# Shaping an antibody interface with coenzyme PQQ synthesis protein D

The starting design is an antibody Fv that lays its heavy-chain CDR3 between the strands and helices of its target, coenzyme PQQ synthesis protein D. All structures and outcomes here are computed, and none has been confirmed by experiment.

Target sequence: METINRAIANPSVVLREEFDDWALLFDPDTGEVYGLNPIGVFIWKRLDGRHTVEDIYNELISQFDRVPEKSIDHINNFVSDLTKRGLAGQEV

Starting design: VH: QVQLVQSGAEVKKPGASVKVSCKASGYTDPVYPINWMRQAPGQGLEWMGWISSYRGRTTYADKFQGRVTFTLDTSISTAYMELSRLRSDDTAVYYCARPAQDPFVVAIGLHIWGQGTLVTVSS VL: DVVMTQSPLSLPVTLGQPASISCRSSQSLVSSDGIIYLHWYLQKPGQSPQLLIYLNSNRASGVPDRFSGSGSGTDFTLKISRVEAEDVGVYYCMQTYHSPSTFGQGTKLEIK

Here is the predicted structure of the unmutated complex.
Amino acid sequence: METINRAIANPSVVLREEFDDWALLFDPDTGEVYGLNPIGVFIWKRLDGRHTVEDIYNELISQFDRVPEKSIDHINNFVSDLTKRGLAGQEV
Amino acid sequence: QVQLVQSGAEVKKPGASVKVSCKASGYTDPVYPINWMRQAPGQGLEWMGWISSYRGRTTYADKFQGRVTFTLDTSISTAYMELSRLRSDDTAVYYCARPAQDPFVVAIGLHIWGQGTLVTVSS
Amino acid sequence: DVVMTQSPLSLPVTLGQPASISCRSSQSLVSSDGIIYLHWYLQKPGQSPQLLIYLNSNRASGVPDRFSGSGSGTDFTLKISRVEAEDVGVYYCMQTYHSPSTFGQGTKLEIK
Repeated sequence: METINRAIANPSVVLREEFDDWALLFDPDTGEVYGLNPIGVFIWKRLDGRHTVEDIYNELISQFDRVPEKSIDHINNFVSDLTKRGLAGQEV
Repeated sequence: QVQLVQSGAEVKKPGASVKVSCKASGYTDPVYPINWMRQAPGQGLEWMGWISSYRGRTTYADKFQGRVTFTLDTSISTAYMELSRLRSDDTAVYYCARPAQDPFVVAIGLHIWGQGTLVTVSS
Repeated sequence: DVVMTQSPLSLPVTLGQPASISCRSSQSLVSSDGIIYLHWYLQKPGQSPQLLIYLNSNRASGVPDRFSGSGSGTDFTLKISRVEAEDVGVYYCMQTYHSPSTFGQGTKLEIK
């Protein structure tokens, strides 16, 4: 599995945070919606071209009490999936 | 493959309280949201409110505000709904439900429902 | 509270025929971004409800493509292109845009 560092969220994708602890990523080009939990939102907001996966992990463990041991792998998989869906891109 | 298993049926008198449990079996997620619904005999579904482990957030439907309390014990993956000052029209099947999750992604909508708990309120 | 009105309340259908269920809300369920907070559930006899359609037109995992949802604003429709025996039960629309969330009164689908 490739490591995707300093990923950039697609600026056309809309993040809509809901009252019930969920958020939606809405792709206006495809009309598709994707649900994120609060941890997913935390990661999404750090896809700014300036954070490595390790940077995101370190911030995650500083803000959340229960972080799985394989969180770096989970973050890599999440960012990879977002990139495959066109919701994020790689650093140039 | 997460299942929600609710506590058994209860018979209560008017004015009493009931506490229904909802335990997640199998894999548990770092964020634990639970919605509560009820269904009176022969009637439709009614949303009572929602609780999450994230920041201890709760929302109660106005109709139940002041009579219902939601709590979570995340150490045993169990949510509780307590309804006080019971009346005969509180007789219903009570359901807990939640979205499916895979660490950071959530499937929108209530995918996982408990089996329901019948609460009968009678003199 | 937002009132969700379903029609018809009882829907007898011959196997293999199409079915259509209407749901009308007393307020718009569409956000400024065009997201439609209308969902459909099926409660089969003796079972807990199960999600069919979320956000108006998205099928939940494992739901056959004979089920489809459409509509906007305050008027929504669930369609079943060819009714099968396993489709028997009560169908509910649900809105989650306005607090409190509310359900329609249900449509009972039966095989005649």

Antibody residues are labelled heavy or light and numbered sequentially along each chain. At the center, heavy Phe104 rests among target Ile39, Gly40, Ile43, His74, Ile75 and Phe78, while backbone hydrogen bonds tie its loop to target Gly35 and Asn37. Heavy CDR1 lies against target Pro38 and Ile39, and heavy CDR2 surrounds target Asp21. The light chain covers the strands, with polar contacts to target Arg16 and Glu18 and nonpolar ones to target Leu24, Phe26 and Val33.

Each step mutates the best design so far, called the template, and is judged against it.

## Heavy Val105 to Ile

Mutating heavy Val105 to Ile gives a predicted loss. Both side chains lie against target Phe78, so the contacts do not explain the cost of the extra carbon. The template keeps valine.

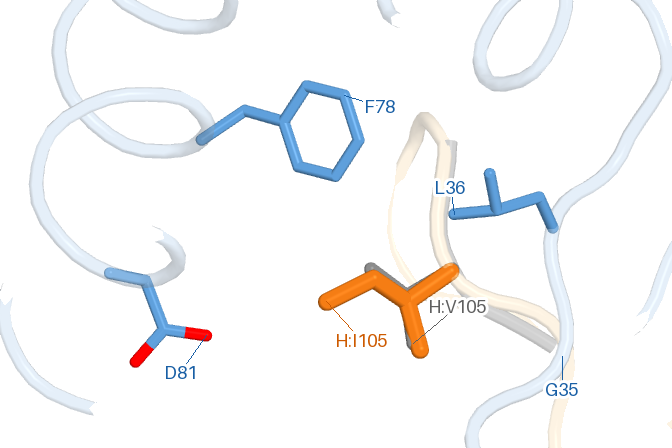
Heavy Val105 (gray) to Ile (orange), with target Gly35, Leu36, Phe78 and Asp81 in blue. Here and below, any dashes link polar atoms that lie close in one sampled model; a bond that most other predictions lack is treated as absent in the text.

## Light Asp33 to Lys and light Tyr54 to Arg

Light Asp33 to Lys with light Tyr54 to Arg is strongly disfavored by the calculation. In the template, the aspartate forms a salt bridge with target Arg16, and the framework tyrosine grazes target Val33. The mutant cannot be placed reliably and is dropped. Repulsion between lysine and target Arg16 is plausible, although either mutation could contribute.

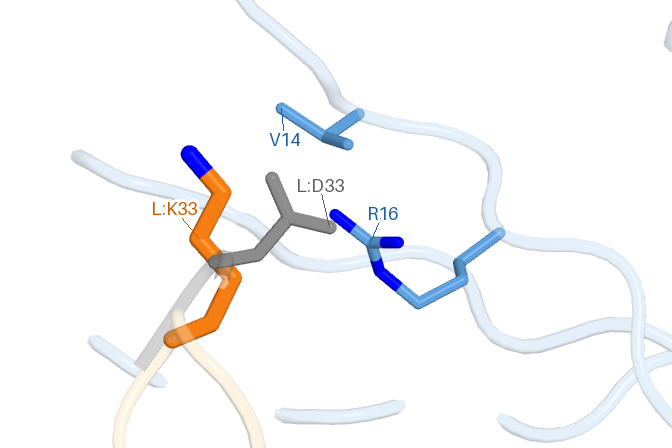
Light Asp33 to Lys, with target Val14 and Arg16.

## Heavy Ser52 to His

A large predicted loss follows from heavy Ser52 to His. Serine sits against target Asp21 and hydrogen-bonds to it, whereas histidine leaves the arrangement of the complex uncertain. A ring may be too bulky so close to this acidic loop, and serine stays.

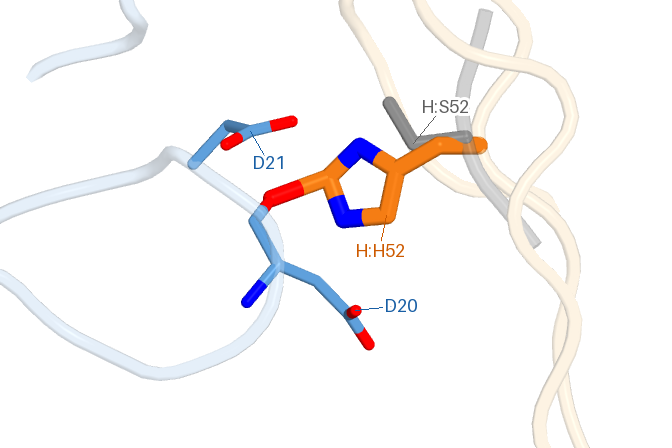
Heavy Ser52 to His, beside target Asp20 and Asp21.

## Heavy Val105 to Ser and light Tyr54 to Val

The calculation disfavors heavy Val105 to Ser combined with light Tyr54 to Val. The heavy-chain residue leaves target Phe78 for target Tyr34, and the light-chain residue loses its faint touch on target Val33. Heavy Pro30 also parts from target Ile39, and heavy Gln101 loses its hydrogen bond to target Asn37. Reduced nonpolar packing may contribute; neither mutation is kept.

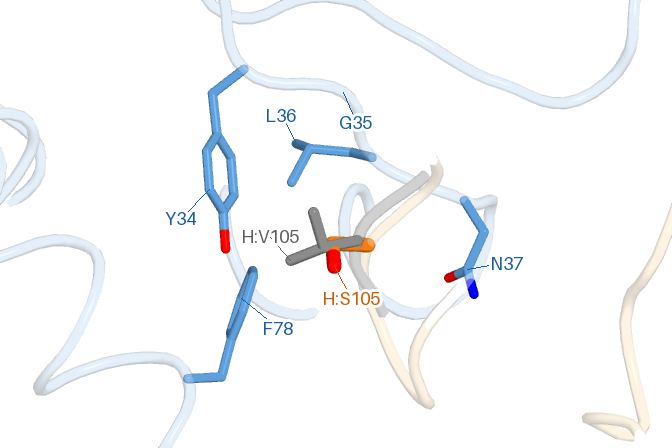
Heavy Val105 to Ser, with target Tyr34, Gly35, Leu36, Asn37 and Phe78.

## Light Ser31 to Trp

Light Ser31 to Trp produces a large predicted loss. Serine only just reaches target Arg16, so there is little direct contact to lose, yet no dependable complex emerges with tryptophan. The indole perhaps crowds the arginine or its own loop. The template is unchanged.

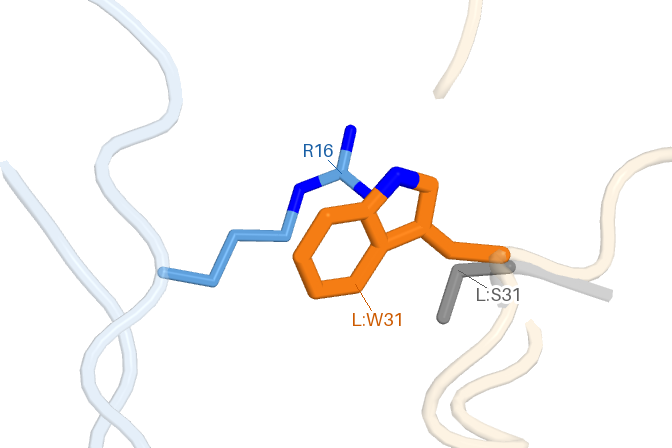
Light Ser31 to Trp, near target Arg16.

## Light Ser31 to Pro and light Leu55 to Val

Together, light Ser31 to Pro and light Leu55 to Val are strongly disfavored. The serine borders target Arg16 and the leucine covers target Val33, but their replacements cannot be located with confidence. Proline could distort the loop, or the shorter valine could fall out of reach. Both are discarded.

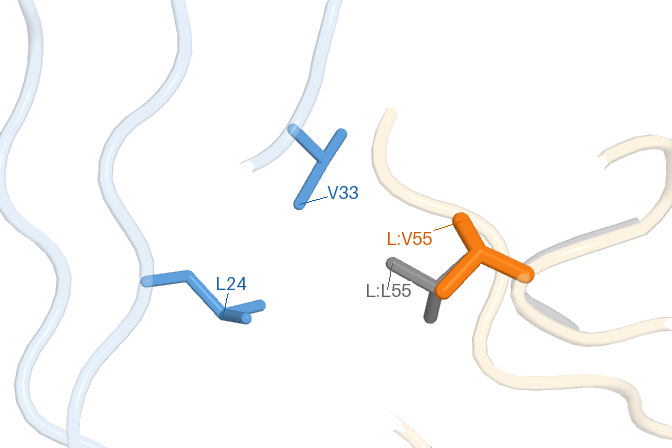
Light Leu55 to Val, with target Leu24 and Val33.

## Heavy Ile108 to Leu and light Ile35 to Thr

Pairing heavy Ile108 to Leu with light Ile35 to Thr brings a large predicted loss. Both isoleucines meet target Leu24, the heavy one also reaching target Gly35 and the light one target Phe26. The mutant has no trustworthy placement, but altered branching and a new hydroxyl may suit this nonpolar patch poorly. The isoleucines remain.

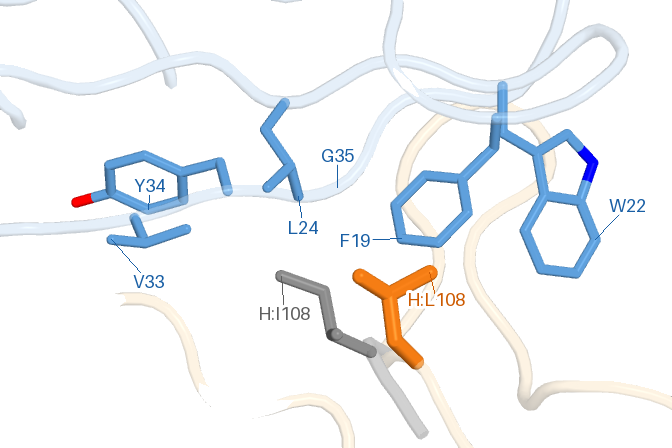
Heavy Ile108 to Leu, among target residues including Trp22, Leu24, Val33 and Gly35.

## Heavy Pro33 to Ile

Heavy Pro33 to Ile produces a large predicted gain. Proline makes no consistent contact, whereas isoleucine reaches target Phe19 and Trp22, probably burying aromatic surface that was poorly covered.

The neighbors adjust as well. Heavy Ser52 switches its hydrogen bond from target Asp21 to Trp22, heavy Arg55 gains a salt bridge to target Asp21, and heavy Val31 meets target Asn37, while heavy Trp50 leaves target Asp20 and Asp21. Removing proline's backbone constraint may assist this resettling. The mutant becomes the template.

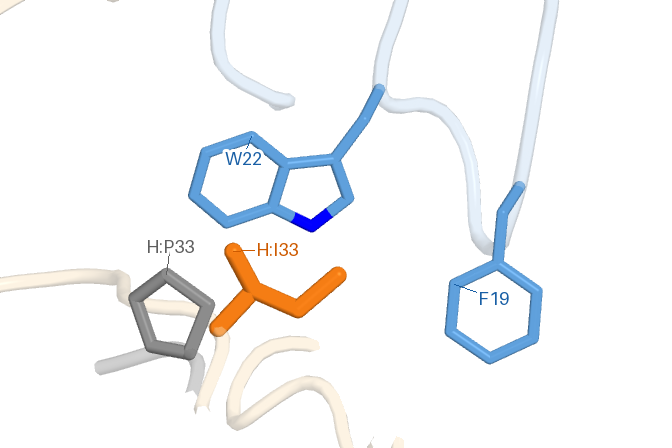
Heavy Pro33 to Ile, with target Phe19 and Trp22.

## Light Tyr97 to Gln

Light Tyr97 to Gln is disfavored by the calculation. Tyrosine brushes target Arg16, glutamine has no lasting partner, and heavy Ile33 loses contact with target Phe19. The ring may therefore support the interface indirectly, and it is retained.

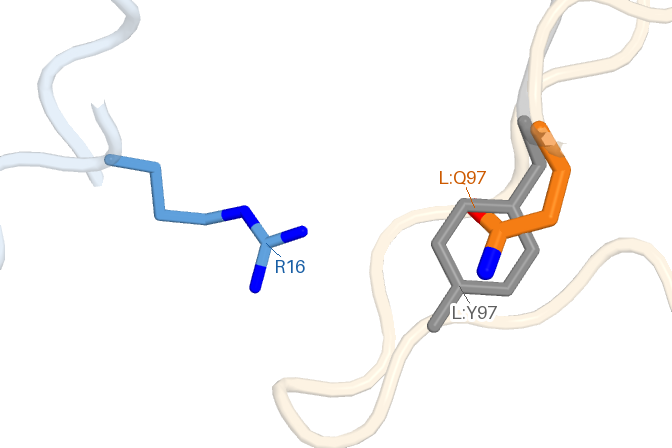
Light Tyr97 to Gln, near target Arg16.

## Heavy Val31 to Trp

Changing heavy Val31 to Trp causes a large predicted loss. Tryptophan preserves valine's contacts with target Asn37, Ile39 and Phe64 but gives up target Pro38. The hydrogen bond from heavy Ser52 to target Trp22 and the salt bridge from heavy Arg55 to target Asp21 also disappear, suggesting that the bulk displaces the neighboring loop. Valine stays.

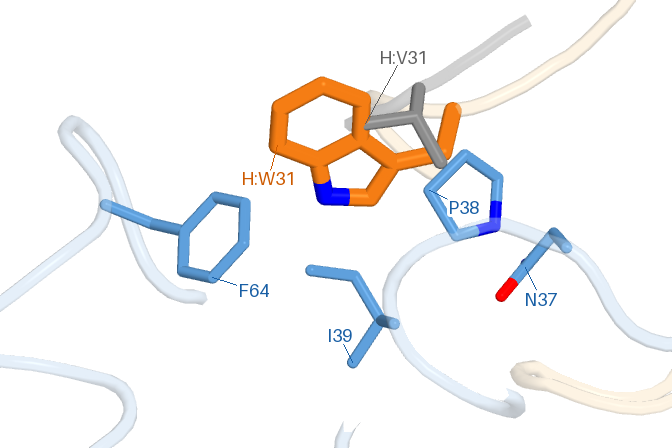
Heavy Val31 to Trp, with target Asn37, Pro38, Ile39 and Phe64.

## Heavy Tyr54 to His and light Ser31 to Asp

The calculation favors heavy Tyr54 to His combined with light Ser31 to Asp. Histidine maintains tyrosine's packing against target Asp20, Asp21, Pro38 and Phe64, and adds a hydrogen bond to target Asp21. Aspartate turns a marginal contact with target Arg16 into close packing and a salt bridge. Each supplies a partner for a charged group, so neither can be credited alone. Both enter the template.

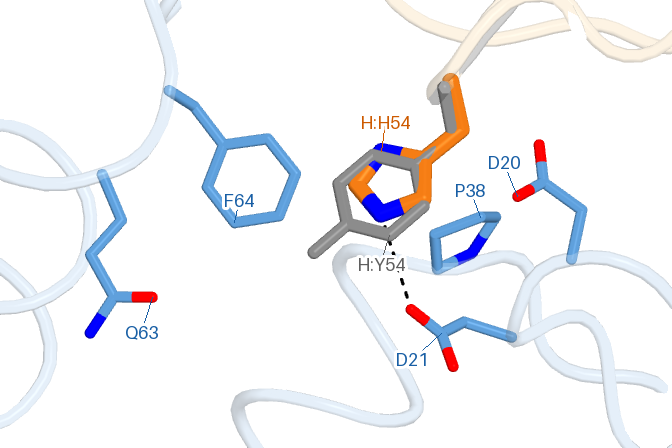
Heavy Tyr54 to His, with target Asp20, Asp21, Pro38, Gln63 and Phe64.

## Heavy Pro30 to Ile

Heavy Pro30 to Ile leaves the prediction essentially unchanged. Isoleucine still meets target Ile39 and trades target Pro68 for Val67, apparently an even exchange of nonpolar contacts. The template retains proline.

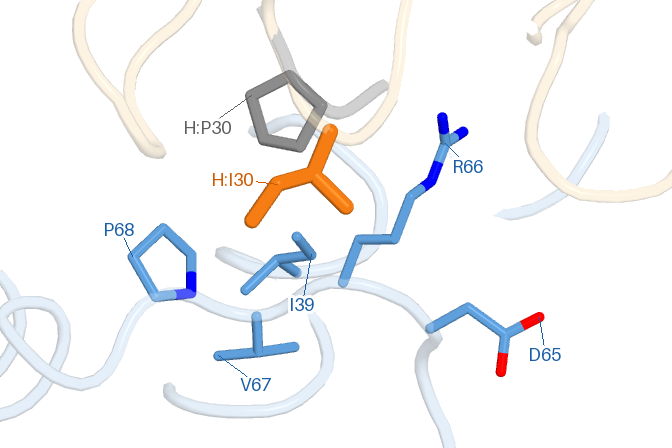
Heavy Pro30 to Ile, with target Ile39 and Asp65 through Pro68.

## Heavy Val31 to Phe and heavy Val105 to Ile

A large predicted loss accompanies heavy Val31 to Phe with heavy Val105 to Ile. Phenylalanine adds target Trp22 and Phe64 to its position's contacts, and isoleucine remains on target Phe78. However, heavy Pro30 loses target Ile39, while heavy Ser52 loses its packing against target Asp20 and its hydrogen bond to target Trp22. The added contacts seem to come at the neighbors' expense, and the pair is dropped.

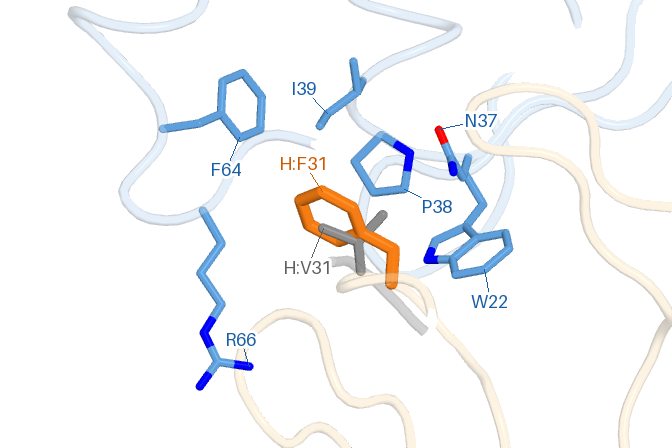
Heavy Val31 to Phe, among target residues including Trp22, Pro38, Ile39 and Phe64.

## Heavy Ile108 to Val and light Ile35 to Thr

Heavy Ile108 to Val with light Ile35 to Thr is disfavored. Valine no longer holds target Leu24 and Val33, and threonine only skims target Phe26 and Val33, which isoleucine covers. Packing also lapses between heavy Pro30 and target Pro68, and between light Asp31 and target Arg16. The shorter side chains probably leave the strand surface underfilled, though their shares are unknown. Neither is adopted.

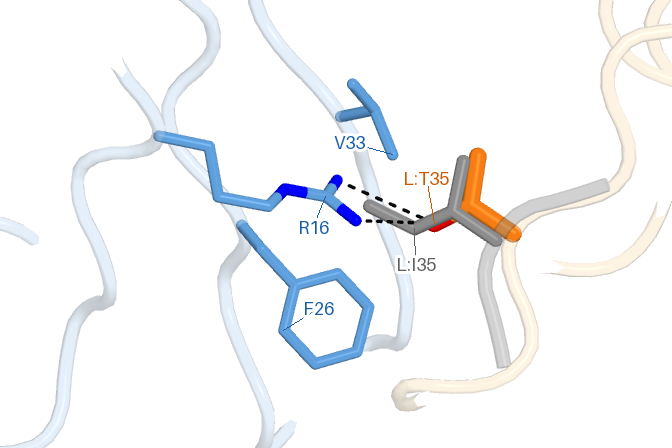
Light Ile35 to Thr, with target Arg16, Phe26 and Val33.

## Heavy Gly56 to Leu

Heavy Gly56 to Leu is about neutral in the calculation. Either residue makes only glancing contact with target Asp20, so the added side chain appears to have little to bury. Glycine is retained.

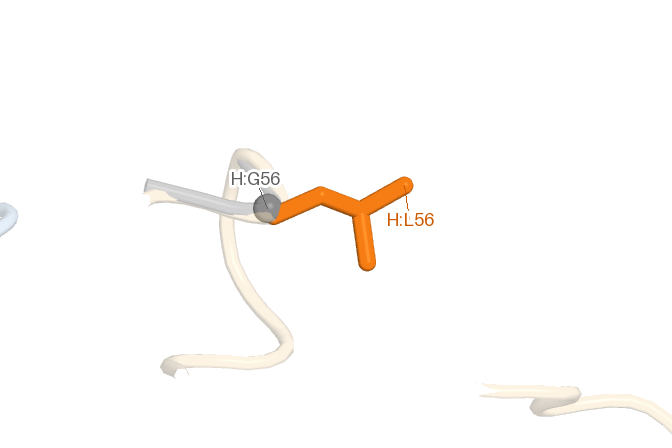
Heavy Gly56 to Leu, with no target residue close enough to be drawn.

## Heavy His54 to Lys and heavy Phe104 to Trp

The calculation strongly disfavors heavy His54 to Lys together with heavy Phe104 to Trp. Despite its positive charge, lysine forms no salt bridge, and it loses the hydrogen bond to target Asp21 along with contact to target Asp20 and Phe64. Tryptophan keeps phenylalanine's contacts and additionally presses against target Asn37. Meanwhile, heavy Val31 leaves that asparagine, and heavy Ser52 loses its packing with target Asp20 and its bond to target Trp22. Either mutation could be responsible, and the template stands.

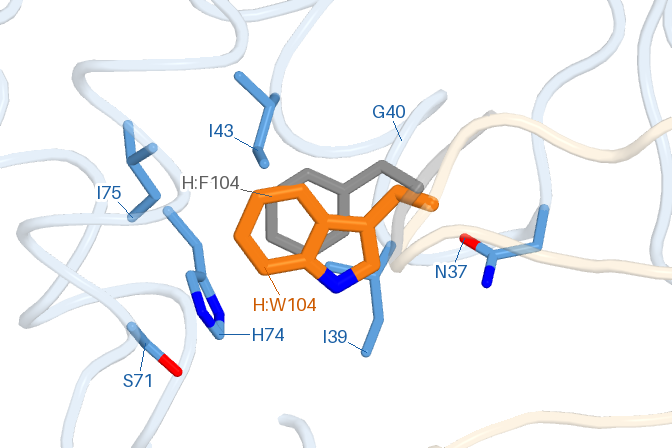
Heavy Phe104 to Trp, among target residues including Asn37, Ile39, Ile43, His74 and Ile75.

## Heavy Val31 to Phe

On its own, heavy Val31 to Phe gives a large predicted loss. The ring reaches target Phe64, but heavy His54 loses that same partner, heavy Pro30 leaves target Ile39, and heavy Arg55 loses its salt bridge to target Asp20. As with tryptophan here, crowding is the likely cause, and this mutation could account for much of the loss in its earlier pairing. Valine is kept.

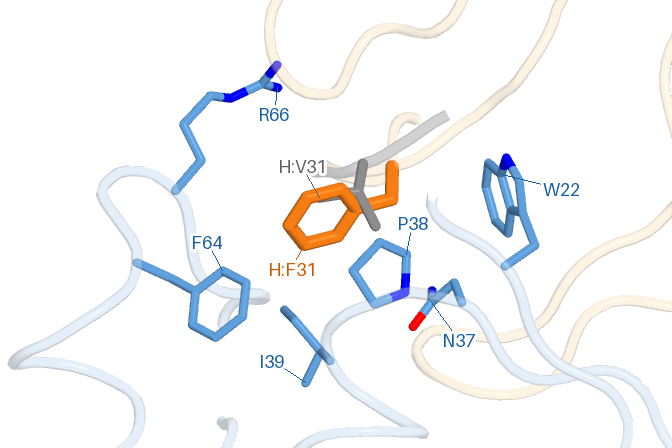
Heavy Val31 to Phe, with target Trp22, Asn37, Pro38, Ile39, Phe64 and Arg66.

## Heavy Arg55 to Tyr and light Ser32 to Phe

Heavy Arg55 to Tyr with light Ser32 to Phe is strongly disfavored. Arginine forms salt bridges with target Asp20 and Asp21 and a backbone hydrogen bond to the former, whereas tyrosine scarcely reaches the latter. Phenylalanine loses serine's slight contact with target Arg16, and heavy Pro30 leaves target Pro68. Lost charge pairing is the likeliest explanation, although it is not tested alone. Both mutations are discarded.

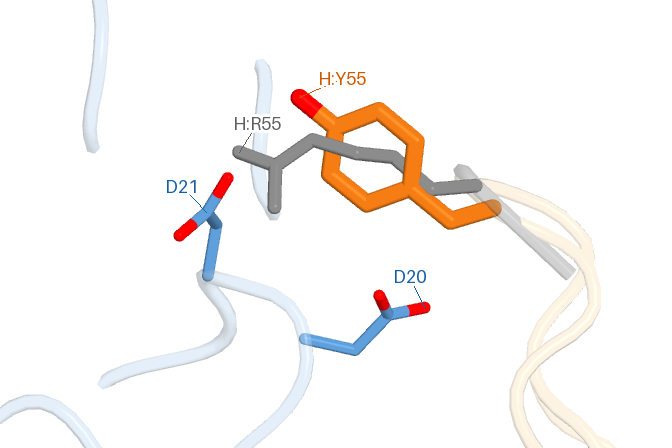
Heavy Arg55 to Tyr, beside target Asp20 and Asp21.

## The final design: heavy Pro33 to Ile, heavy Tyr54 to His and light Ser31 to Asp

The best design carries these three mutations. It shows a large predicted gain over the start, and its interface is modelled with confidence.

Final design: VH: QVQLVQSGAEVKKPGASVKVSCKASGYTDPVYIINWMRQAPGQGLEWMGWISSHRGRTTYADKFQGRVTFTLDTSISTAYMELSRLRSDDTAVYYCARPAQDPFVVAIGLHIWGQGTLVTVSS VL: DVVMTQSPLSLPVTLGQPASISCRSSQSLVDSDGIIYLHWYLQKPGQSPQLLIYLNSNRASGVPDRFSGSGSGTDFTLKISRVEAEDVGVYYCMQTYHSPSTFGQGTKLEIK

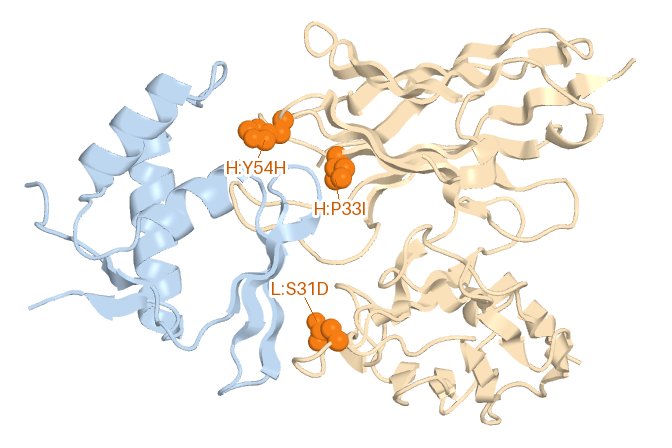
The final complex, with the target pale blue, the antibody pale orange and the side chains that differ from the start as orange spheres.

The predictions favor a nonpolar center, with heavy Phe104 against the target helices, valine at heavy 105 on target Phe78, and backbone hydrogen bonds from heavy Pro103, Phe104 and Val106 to the target segment from Gly35 to Asn37. Around it, they favor aliphatic side chains long enough to cover the strands. The clearest case is isoleucine at heavy 33, against target Phe19 and Trp22. Paired mutations also support keeping heavy Ile108, light Ile35 and light Leu55 over target Leu24, Phe26 and Val33.

On the flanks, the favored design matches charge and hydrogen bonding, though much of this evidence also comes from pairs. Aspartates at light 31 and 33 face target Arg16, while a small serine at heavy 52, histidine at heavy 54 and arginine at heavy 55 engage target Asp20 and Asp21.

The calculation argues against removing those charges, shortening the strand contacts, or trading the ring of light Tyr97 for glutamine. Larger aliphatic residues at heavy 30 and 56 offer no evident benefit, and aromatic rings at heavy 31, heavy 52 and light 31 are strongly disfavored. Added bulk is predicted to help where it reaches uncovered nonpolar surface, and to hurt where a small residue already fits among its neighbors.